# Fitting a minibinder to a fungal cell wall protein

How can a small, highly charged protein cover an oily surface while accommodating the charges scattered around it? That is the problem posed by this site on an antigenic cell wall galactomannoprotein from Sordariomycetes, where helices rich in leucine, isoleucine and valine also carry lysine, arginine and aspartate. All structures and outcomes here are computed, so experiments could tell a different story.

Target sequence: MKLSTLLPVLPLLLSPTLATTTDQPTIVSALTTVNETTTKLGTSVLTWHGGILGTVPILAESTALLIQVKQGTDAASASDPLDVPGTLAVATATGALVKSVNATLGAIVDAKGKFDRLLLSPLIAVNLGLQRRATAEMSEAVIGKVPEQLRELARGLVAPIDQSFGVAVEAYRLL

Starting binder, 63 residues in three helices: MSRIERYRERFAEAARQGDDALIPFFREYLDDLDRRPDADSPEYRAVRDFIRQMIEILEERRQ

Folding the sequences together gives this model.
């Protein structure tokens, strides 16, 4: 059985708890999952030598990331308002994610020439825009659960994520 | 002009026009990948699958 034959089955194997329960991931667990995939994507890009074979994990992890960010928006929307300890836990997970996003987007910017040579840079440019919009939606959903008096601090904490996306989008738009 | 430069110019033009122009640009891109001698490799199948997913997302935003 080839790997391509197994791919249609993987979403079923990865989703049995979601298909059989009403549990929602916590905001912290959603941020952690997004962070893990962001880090995997960064590593895949940094270790990539520019051949078509190495794009497979990059593209798979980009797809997973978009799905997981959307799932994070759903988790945040379904969450009860956060108390102070919950807000601190979310802030800690967000700070870790900011570092990973910055590093991974930097790696993607540095890899533009490799994507150009494979004629993939337009695809990456559109994907960056989609990821940026999905991430902004997740941020808004999370901030909506933060106590009112802490929301401006929360906006300051997440602002570097969108700034890093802006740098990457601009780098891929410069043709 | 190289093939890479032509794709970048076509992308830049499609992006200026918006999602309605990006969809046919990416469909043409799929056609180009299908014409490759190695089109049936697992790697190029993965690239085409990713492009189809991107097209689906763009189409959902238009509907």
């Amino acid at each position: 059985m080839k790997l391509s034959t197994l791919l249609p089955v993987l979403p079923l194997l990865l989703s049995p708890t979601l298909a059989t329960t009403t549990d929602q991931p916590t905001i912290v667990s959603a941020l952690t999952t997004v962070n893990e995939t962001t880090t995997k994507l960064g590593t895949s890009v940094l270790t990539w030598h520019g051949g078509i074979l190495g794009t497979v994990p990059i593209l798979a992890e980009s797809t997973a990331l978009l799905i997981q960010v959307k799932q994070g928006t759903d988790a945040a929307s379904a969450s009860d308002p956060l108390d102070v300890p919950g807000t601190l836990a979310v802030a800690t997970a967000t700070g870790a994610l900011v570092k990973s996003v910055n590093a991974t987007l930097g790696a993607i910017v540095d890899a533009k020439g490799k994507f150009d040579r494979l004629l993939l840079s337009p695809l990456i440019a559109v994907n960056l825009g989609l990821q940026r919009r999905a991430t902004a939606e997740m941020s808004e959903a999370v901030i909506g659960k933060v106590p009112e008096q802490l929301r401006e601090l929360a906006r300051g904490l997440v602002a570097p994520i969108d700034q890093s996306f802006g740098v990457a989008v601009e780098a891929y738009r410069l043709l | 002009m190289s093939r890479i430069e032509r794709y970048r110019e076509r992308f830049a033009e499609a992006a200026r026009q918006g999602d309605d122009a990006l969809i046919p640009f990416f469909r043409e891109y799929l056609d180009d990948l299908d014409r490759r001698p190695d089109a049936d490799s697992p790697e190029y199948r993965a690239v085409r699958d990713f492009i189809r997913q991107m097209i689906e997302i763009l189409e959902e935003r238009r509907q």

Every mutation is in the binder. Each design is built on the incumbent, the best design so far, and compared with it; mutations carry forward only if their design takes over. The starting binder is the first incumbent. It cannot be placed reliably on the target, so its contacts are unknown.

## 1. F50L

F50 is an aromatic residue in the binder's helix 3, with no established target partner. Can leucine stand in for it?

Predicted affinity falls, and the placement remains uncertain. Leucine is still hydrophobic but lacks the broad ring, which may matter for either folding or binding.

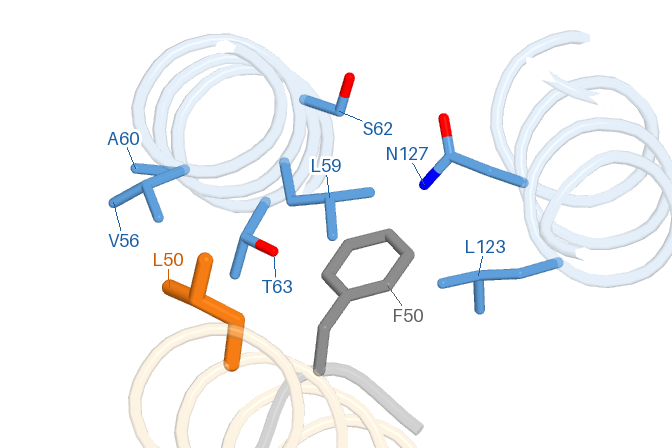
F50L with target L59, S62, L123 and N127; in the close-ups, old side chains are gray, new ones orange and target residues blue. These views use one predicted model apiece and draw its polar contacts as dashes; the text follows the consensus of the predictions, so the two can differ.

## 2. E43D + F50L

Neither of these helix 3 residues has known contacts. What happens when the same leucine is paired with a shorter acid at 43?

The pair underperforms in silico and yields no dependable pose. F50L alone also lowers computed binding, so aspartate need not be responsible.

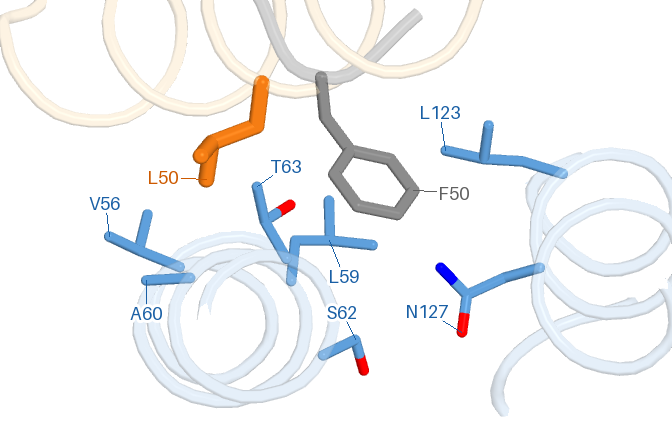
F50L with target L59, S62, T63, L123 and N127.

## 3. R8E + E43K

R8 lies in helix 1 and E43 in helix 3, their partners unresolved. What follows from reversing both charges?

Computed binding goes down. The binder is still not reliably placed, and the two reversals cannot be judged separately.

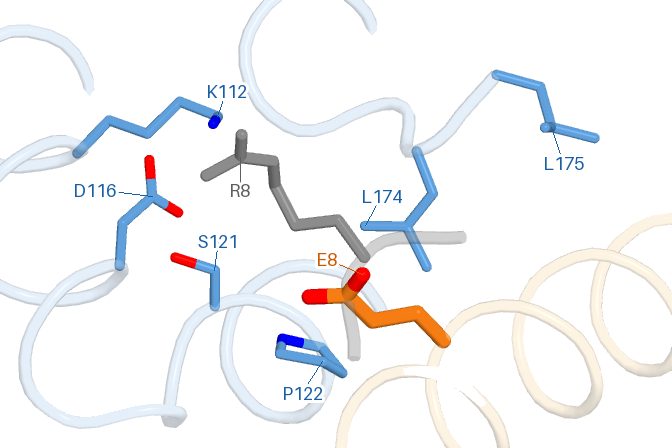
R8E with target K112, D116, P122 and L175.

## 4. R8D

How does the binder fare if R8, still without a known partner, becomes aspartate and nothing else changes?

The mutation is predicted to be tolerated, with about the same result as the incumbent, which stays. D8 rests against target loop residue L175, a contact that brings no clear gain. A positive charge here seems dispensable in the starting binder.

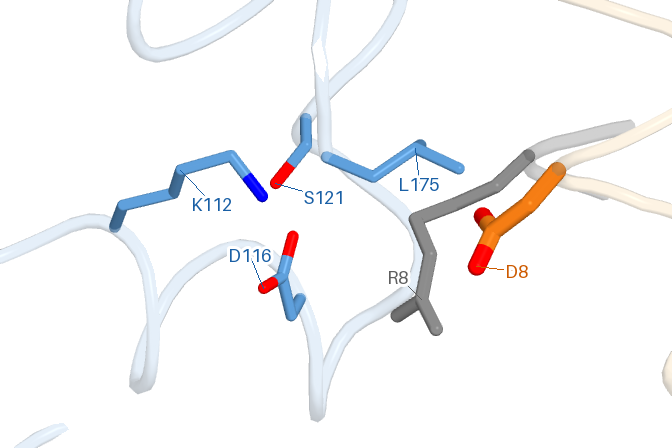
R8D with target K112, D116, S121 and L175.

## 5. F11R + Y29R

F11 in helix 1 and Y29 in helix 2 are aromatics with no assigned contacts. Can arginines replace them?

This combination is predicted to be damaging, and the pose stays unresolved. Trading rings for charges could disturb the binder's core or a binding face, and either mutation might be the cause.

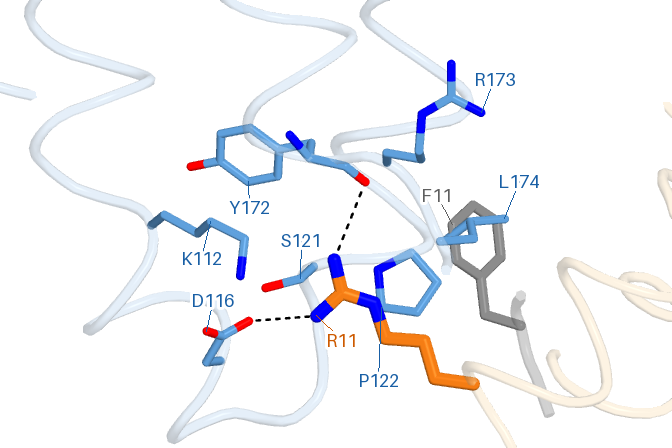
F11R with target D116, S121, P122 and Y172.

## 6. Y44G

Y44 sits early in helix 3, and what it touches is unknown. What does removing its side chain do?

Predicted affinity decreases, with no trustworthy contacts to examine. Glycine gives up the ring and tends to loosen helices; either effect could account for the decline.

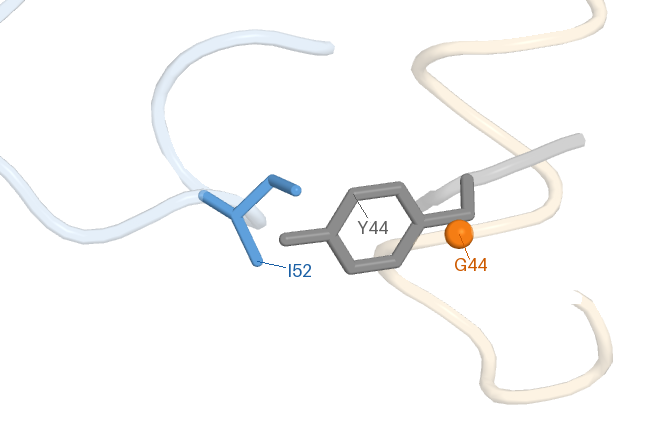
Y44G with target I52.

## 7. Y29I + E43R

Y29 and E43 have no defined partners. What if the helix 2 ring becomes a branched hydrocarbon and the helix 3 acid becomes a base?

The design underperforms the incumbent in silico. Its position on the target is uncertain, leaving the loss unexplained and unassigned to either mutation.

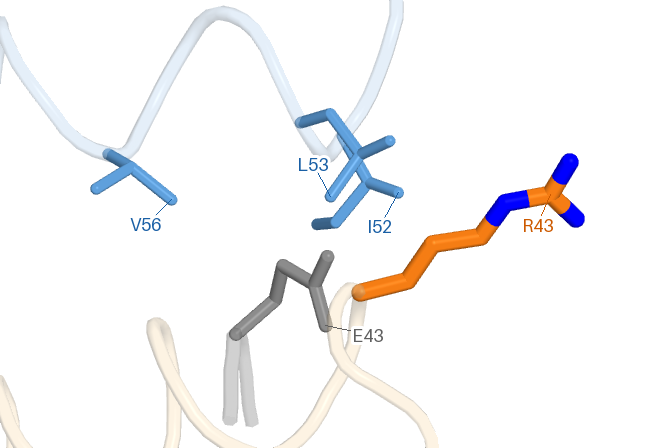
E43R with target I52, L53 and V56.

## 8. E43M

So far E43, its contacts unknown, has changed only alongside other residues. How does uncharged methionine do here on its own?

Computed binding goes down, and no settled pose emerges. Glutamate often stabilizes the start of a helix, so the cost may arise within the binder.

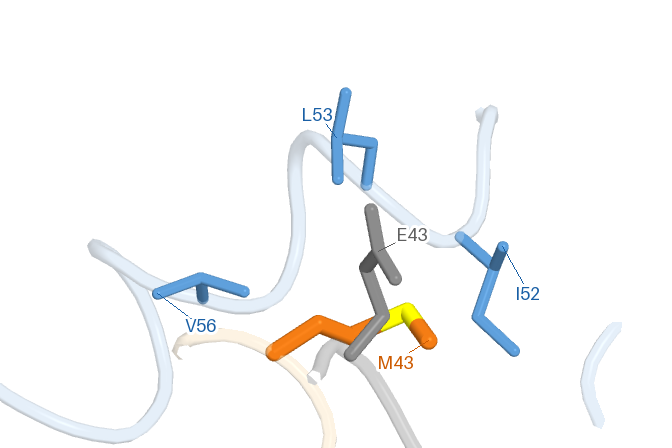
E43M with target I52, L53 and V56.

## 9. R61H

R61 lies near the end of helix 3, with no identified partner. What is the effect of a shorter, mostly neutral histidine?

Predicted affinity is essentially unchanged, and the incumbent stays. With neither version reliably placed, this says little about what the position prefers at an interface.

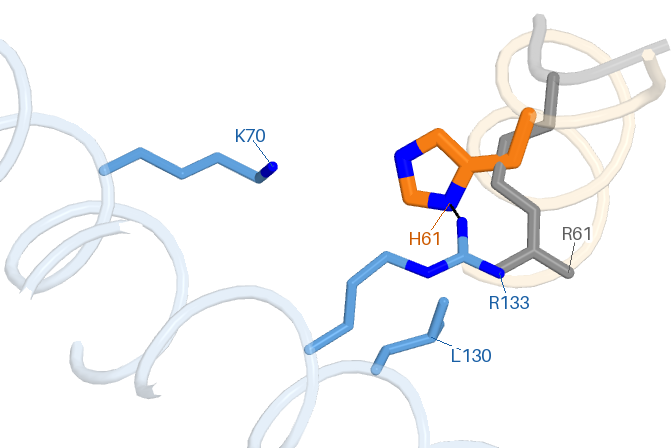
R61H with target K70, L130 and R133.

## 10. V47A

V47 is a small hydrophobic residue in helix 3 whose target neighbors are undetermined. Can it be trimmed to alanine?

The trim is predicted to be damaging, and the pose remains in doubt. Alanine generally suits helices better than valine, so lost nonpolar bulk is the more plausible cause.

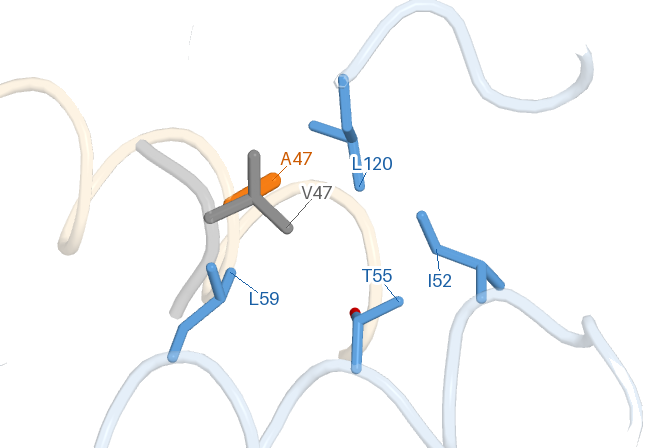
V47A with target I52, T55, L59 and L120.

## 11. R3W

R3 opens helix 1 and has no known contacts. What does a large tryptophan ring do there?

Predicted affinity falls. The added aromatic surface produces no reliable placement, so contacts offer no explanation.

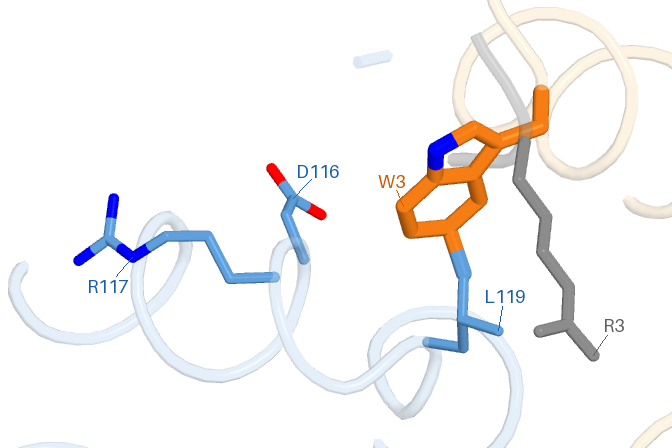
R3W with target D116, R117 and L119.

## 12. A12F

A12, further along helix 1, also lacks an established partner. How does phenylalanine compare with its methyl group?

The mutant underperforms in silico and again has no dependable pose. The ring might crowd its neighbors or lie exposed, but both are guesses.

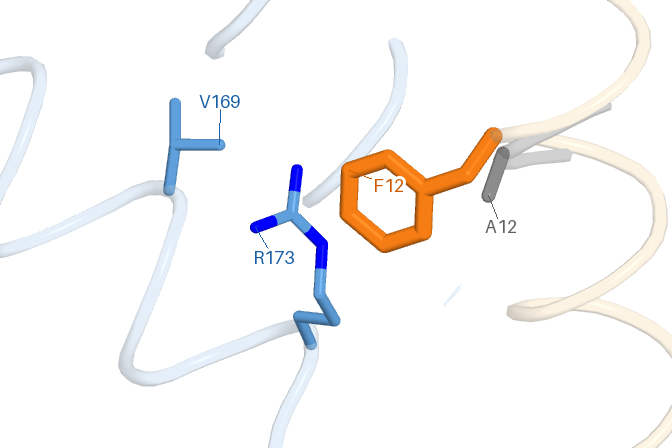
A12F with target V169 and R173, the old binder laid onto the new pose.

## 13. I4Q + Q53F

I4 in helix 1 and Q53 in helix 3 have no known partners. What happens when the first turns polar and the second aromatic?

Predicted affinity rises sharply, and this design becomes the incumbent. The binder now has a well-defined pose: Q4 lies against target D116 and L119, while F53 meets target T63, L66 and I67.

The ring plausibly covers a nonpolar patch that glutamine suits poorly, and Q4 may be a better neighbor than isoleucine for the charged D116. Neither mutation is tested alone, so the credit belongs to the pair.

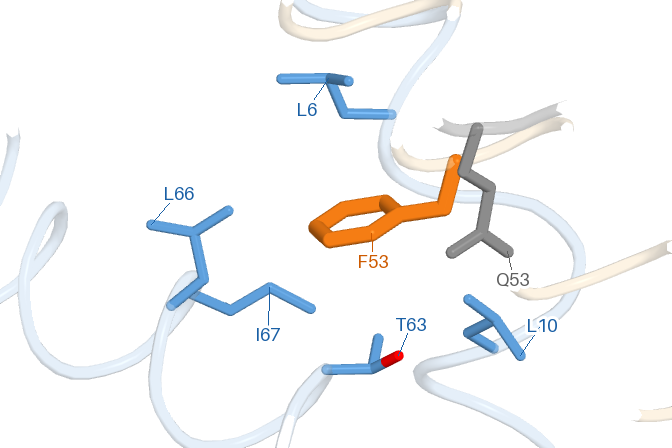
Q53F with target T63, L66 and I67.

## 14. M54S

In the new incumbent, M54 on helix 3 nestles against target L123, V126, N127 and L130. Can a small polar serine serve here?

Computed binding goes down. S54 only grazes target L123 and L130, and binder Y29 loses its packing against L123. Serine probably leaves this largely hydrophobic patch underfilled, with effects that reach neighboring residues.

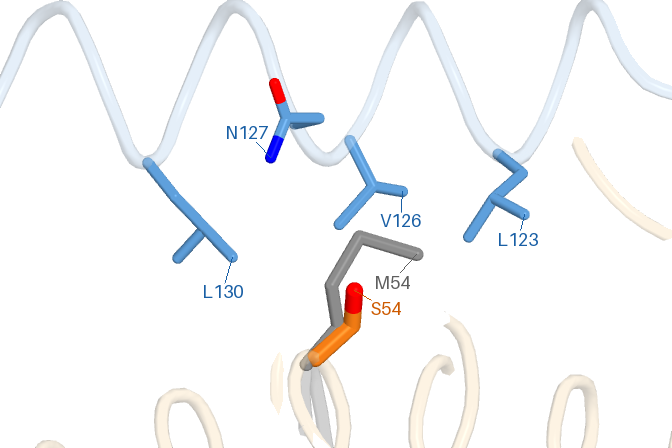
M54S with target L123, V126, N127 and L130.

## 15. F11M

From helix 1, F11 covers target P122, A125 and V126. Can a flexible methionine do the same work?

Predicted affinity decreases. M11 reaches only P122, while binder R8 loses target L175 and binder F25 loses target P122. The rigid ring likely spans these small nonpolar side chains better and helps hold nearby binder residues in place.

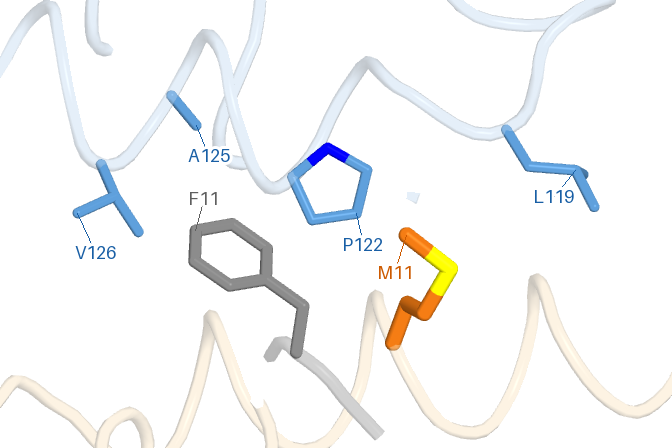
F11M with target P122, A125 and V126.

## 16. M54L

M54 still contacts target L123, V126, N127 and L130. How does a shorter, branched leucine compare?

Leucine is predicted to be advantageous and joins I4Q + Q53F in the new incumbent. L54 keeps L123 and N127 but gives up V126 and L130, so the contacts alone do not explain the gain. Unlike serine, leucine preserves hydrophobic bulk, and it may sacrifice less flexibility than methionine on binding.

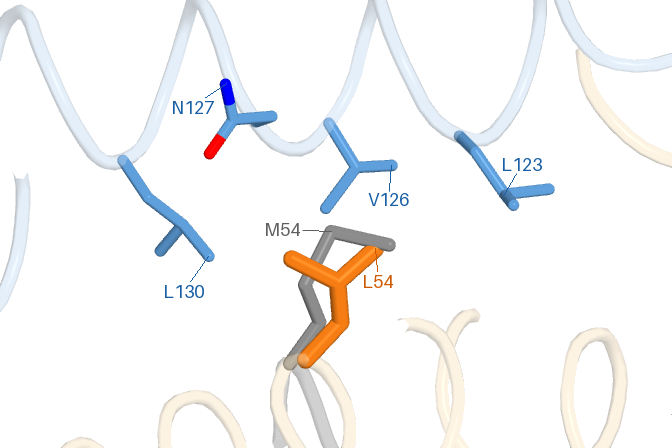
M54L with target L123, V126, N127 and L130.

## 17. R61Q

In the incumbent, R61 on helix 3 forms a salt bridge with target E137, lies against target R133, and sits close to the positive charges of both R133 and target K70. What does neutral glutamine do in its place?

Predicted affinity increases, and the mutation is kept. Q61 forms a hydrogen bond with R133. The salt bridge is gone, as is the contact between binder E43 and target V56.

Relief from repulsion, together with the hydrogen bond, probably outweighs those losses. Histidine also removes most of the charge without a predicted gain, but it is tested in a binder with no settled pose and may not make the same bond.

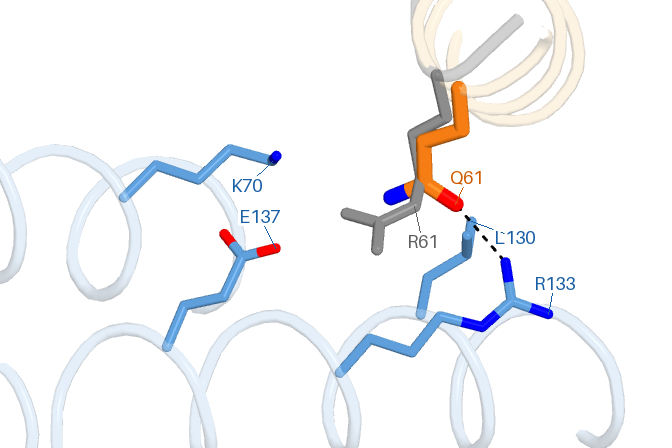
R61Q with target K70, L130, R133 and E137.

## What this target wants from a binder

The best design carries I4Q + Q53F + M54L + R61Q. It far outperforms the starting binder in silico, and its modelled interface is well defined.

Its sequence: MSRQERYRERFAEAARQGDDALIPFFREYLDDLDRRPDADSPEYRAVRDFIRFLIEILEEQRQ

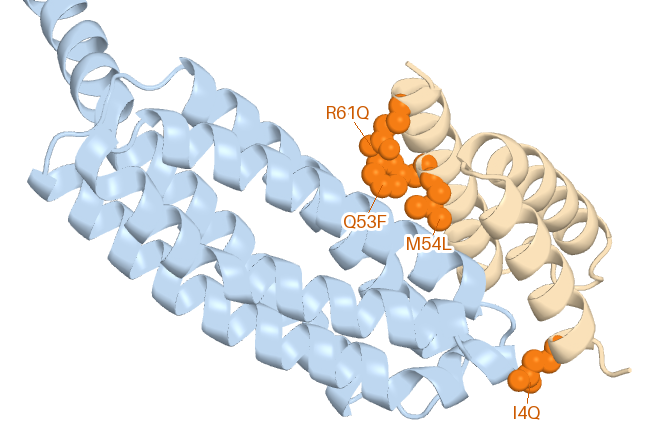
The whole final complex, with the target pale blue, the binder pale orange and side chains that differ from the start as orange spheres.

The predictions favor a broad hydrophobic face along the binder's helix 3. V47 meets target L59 and L120, F50 lies across target L59, S62, L123 and N127, and F53 covers target T63, L66 and I67. Binder I51 and L54 converge on target L123, while Y44 touches target I52 and I57 reaches target L66, K70 and L130. Leucine is the best of the residues tried at 54, and the ring at 53 is supported only together with Q4.

Aromatics from the other helices extend that face. Binder F11, F25 and F26 gather around target P122, with F11 preferred over methionine. Binder Y7 rests on target L119, and Y29 hydrogen-bonds to the backbone of that loop residue while packing against L123.

At the charged edges, the predictions favor polar partners: binder Q4 beside target D116, and binder Q61 and D19 engaging target R133 through a hydrogen bond and a salt bridge, respectively.

They argue against shrinking binder position 54 to serine, removing the ring at 11, or placing arginine at 61 near target K70 and R133. More tentatively, since those designs lack reliable poses, they disfavor smaller side chains at binder positions 44, 47 and 50, methionine at 43, and large aromatics at 3 or 12.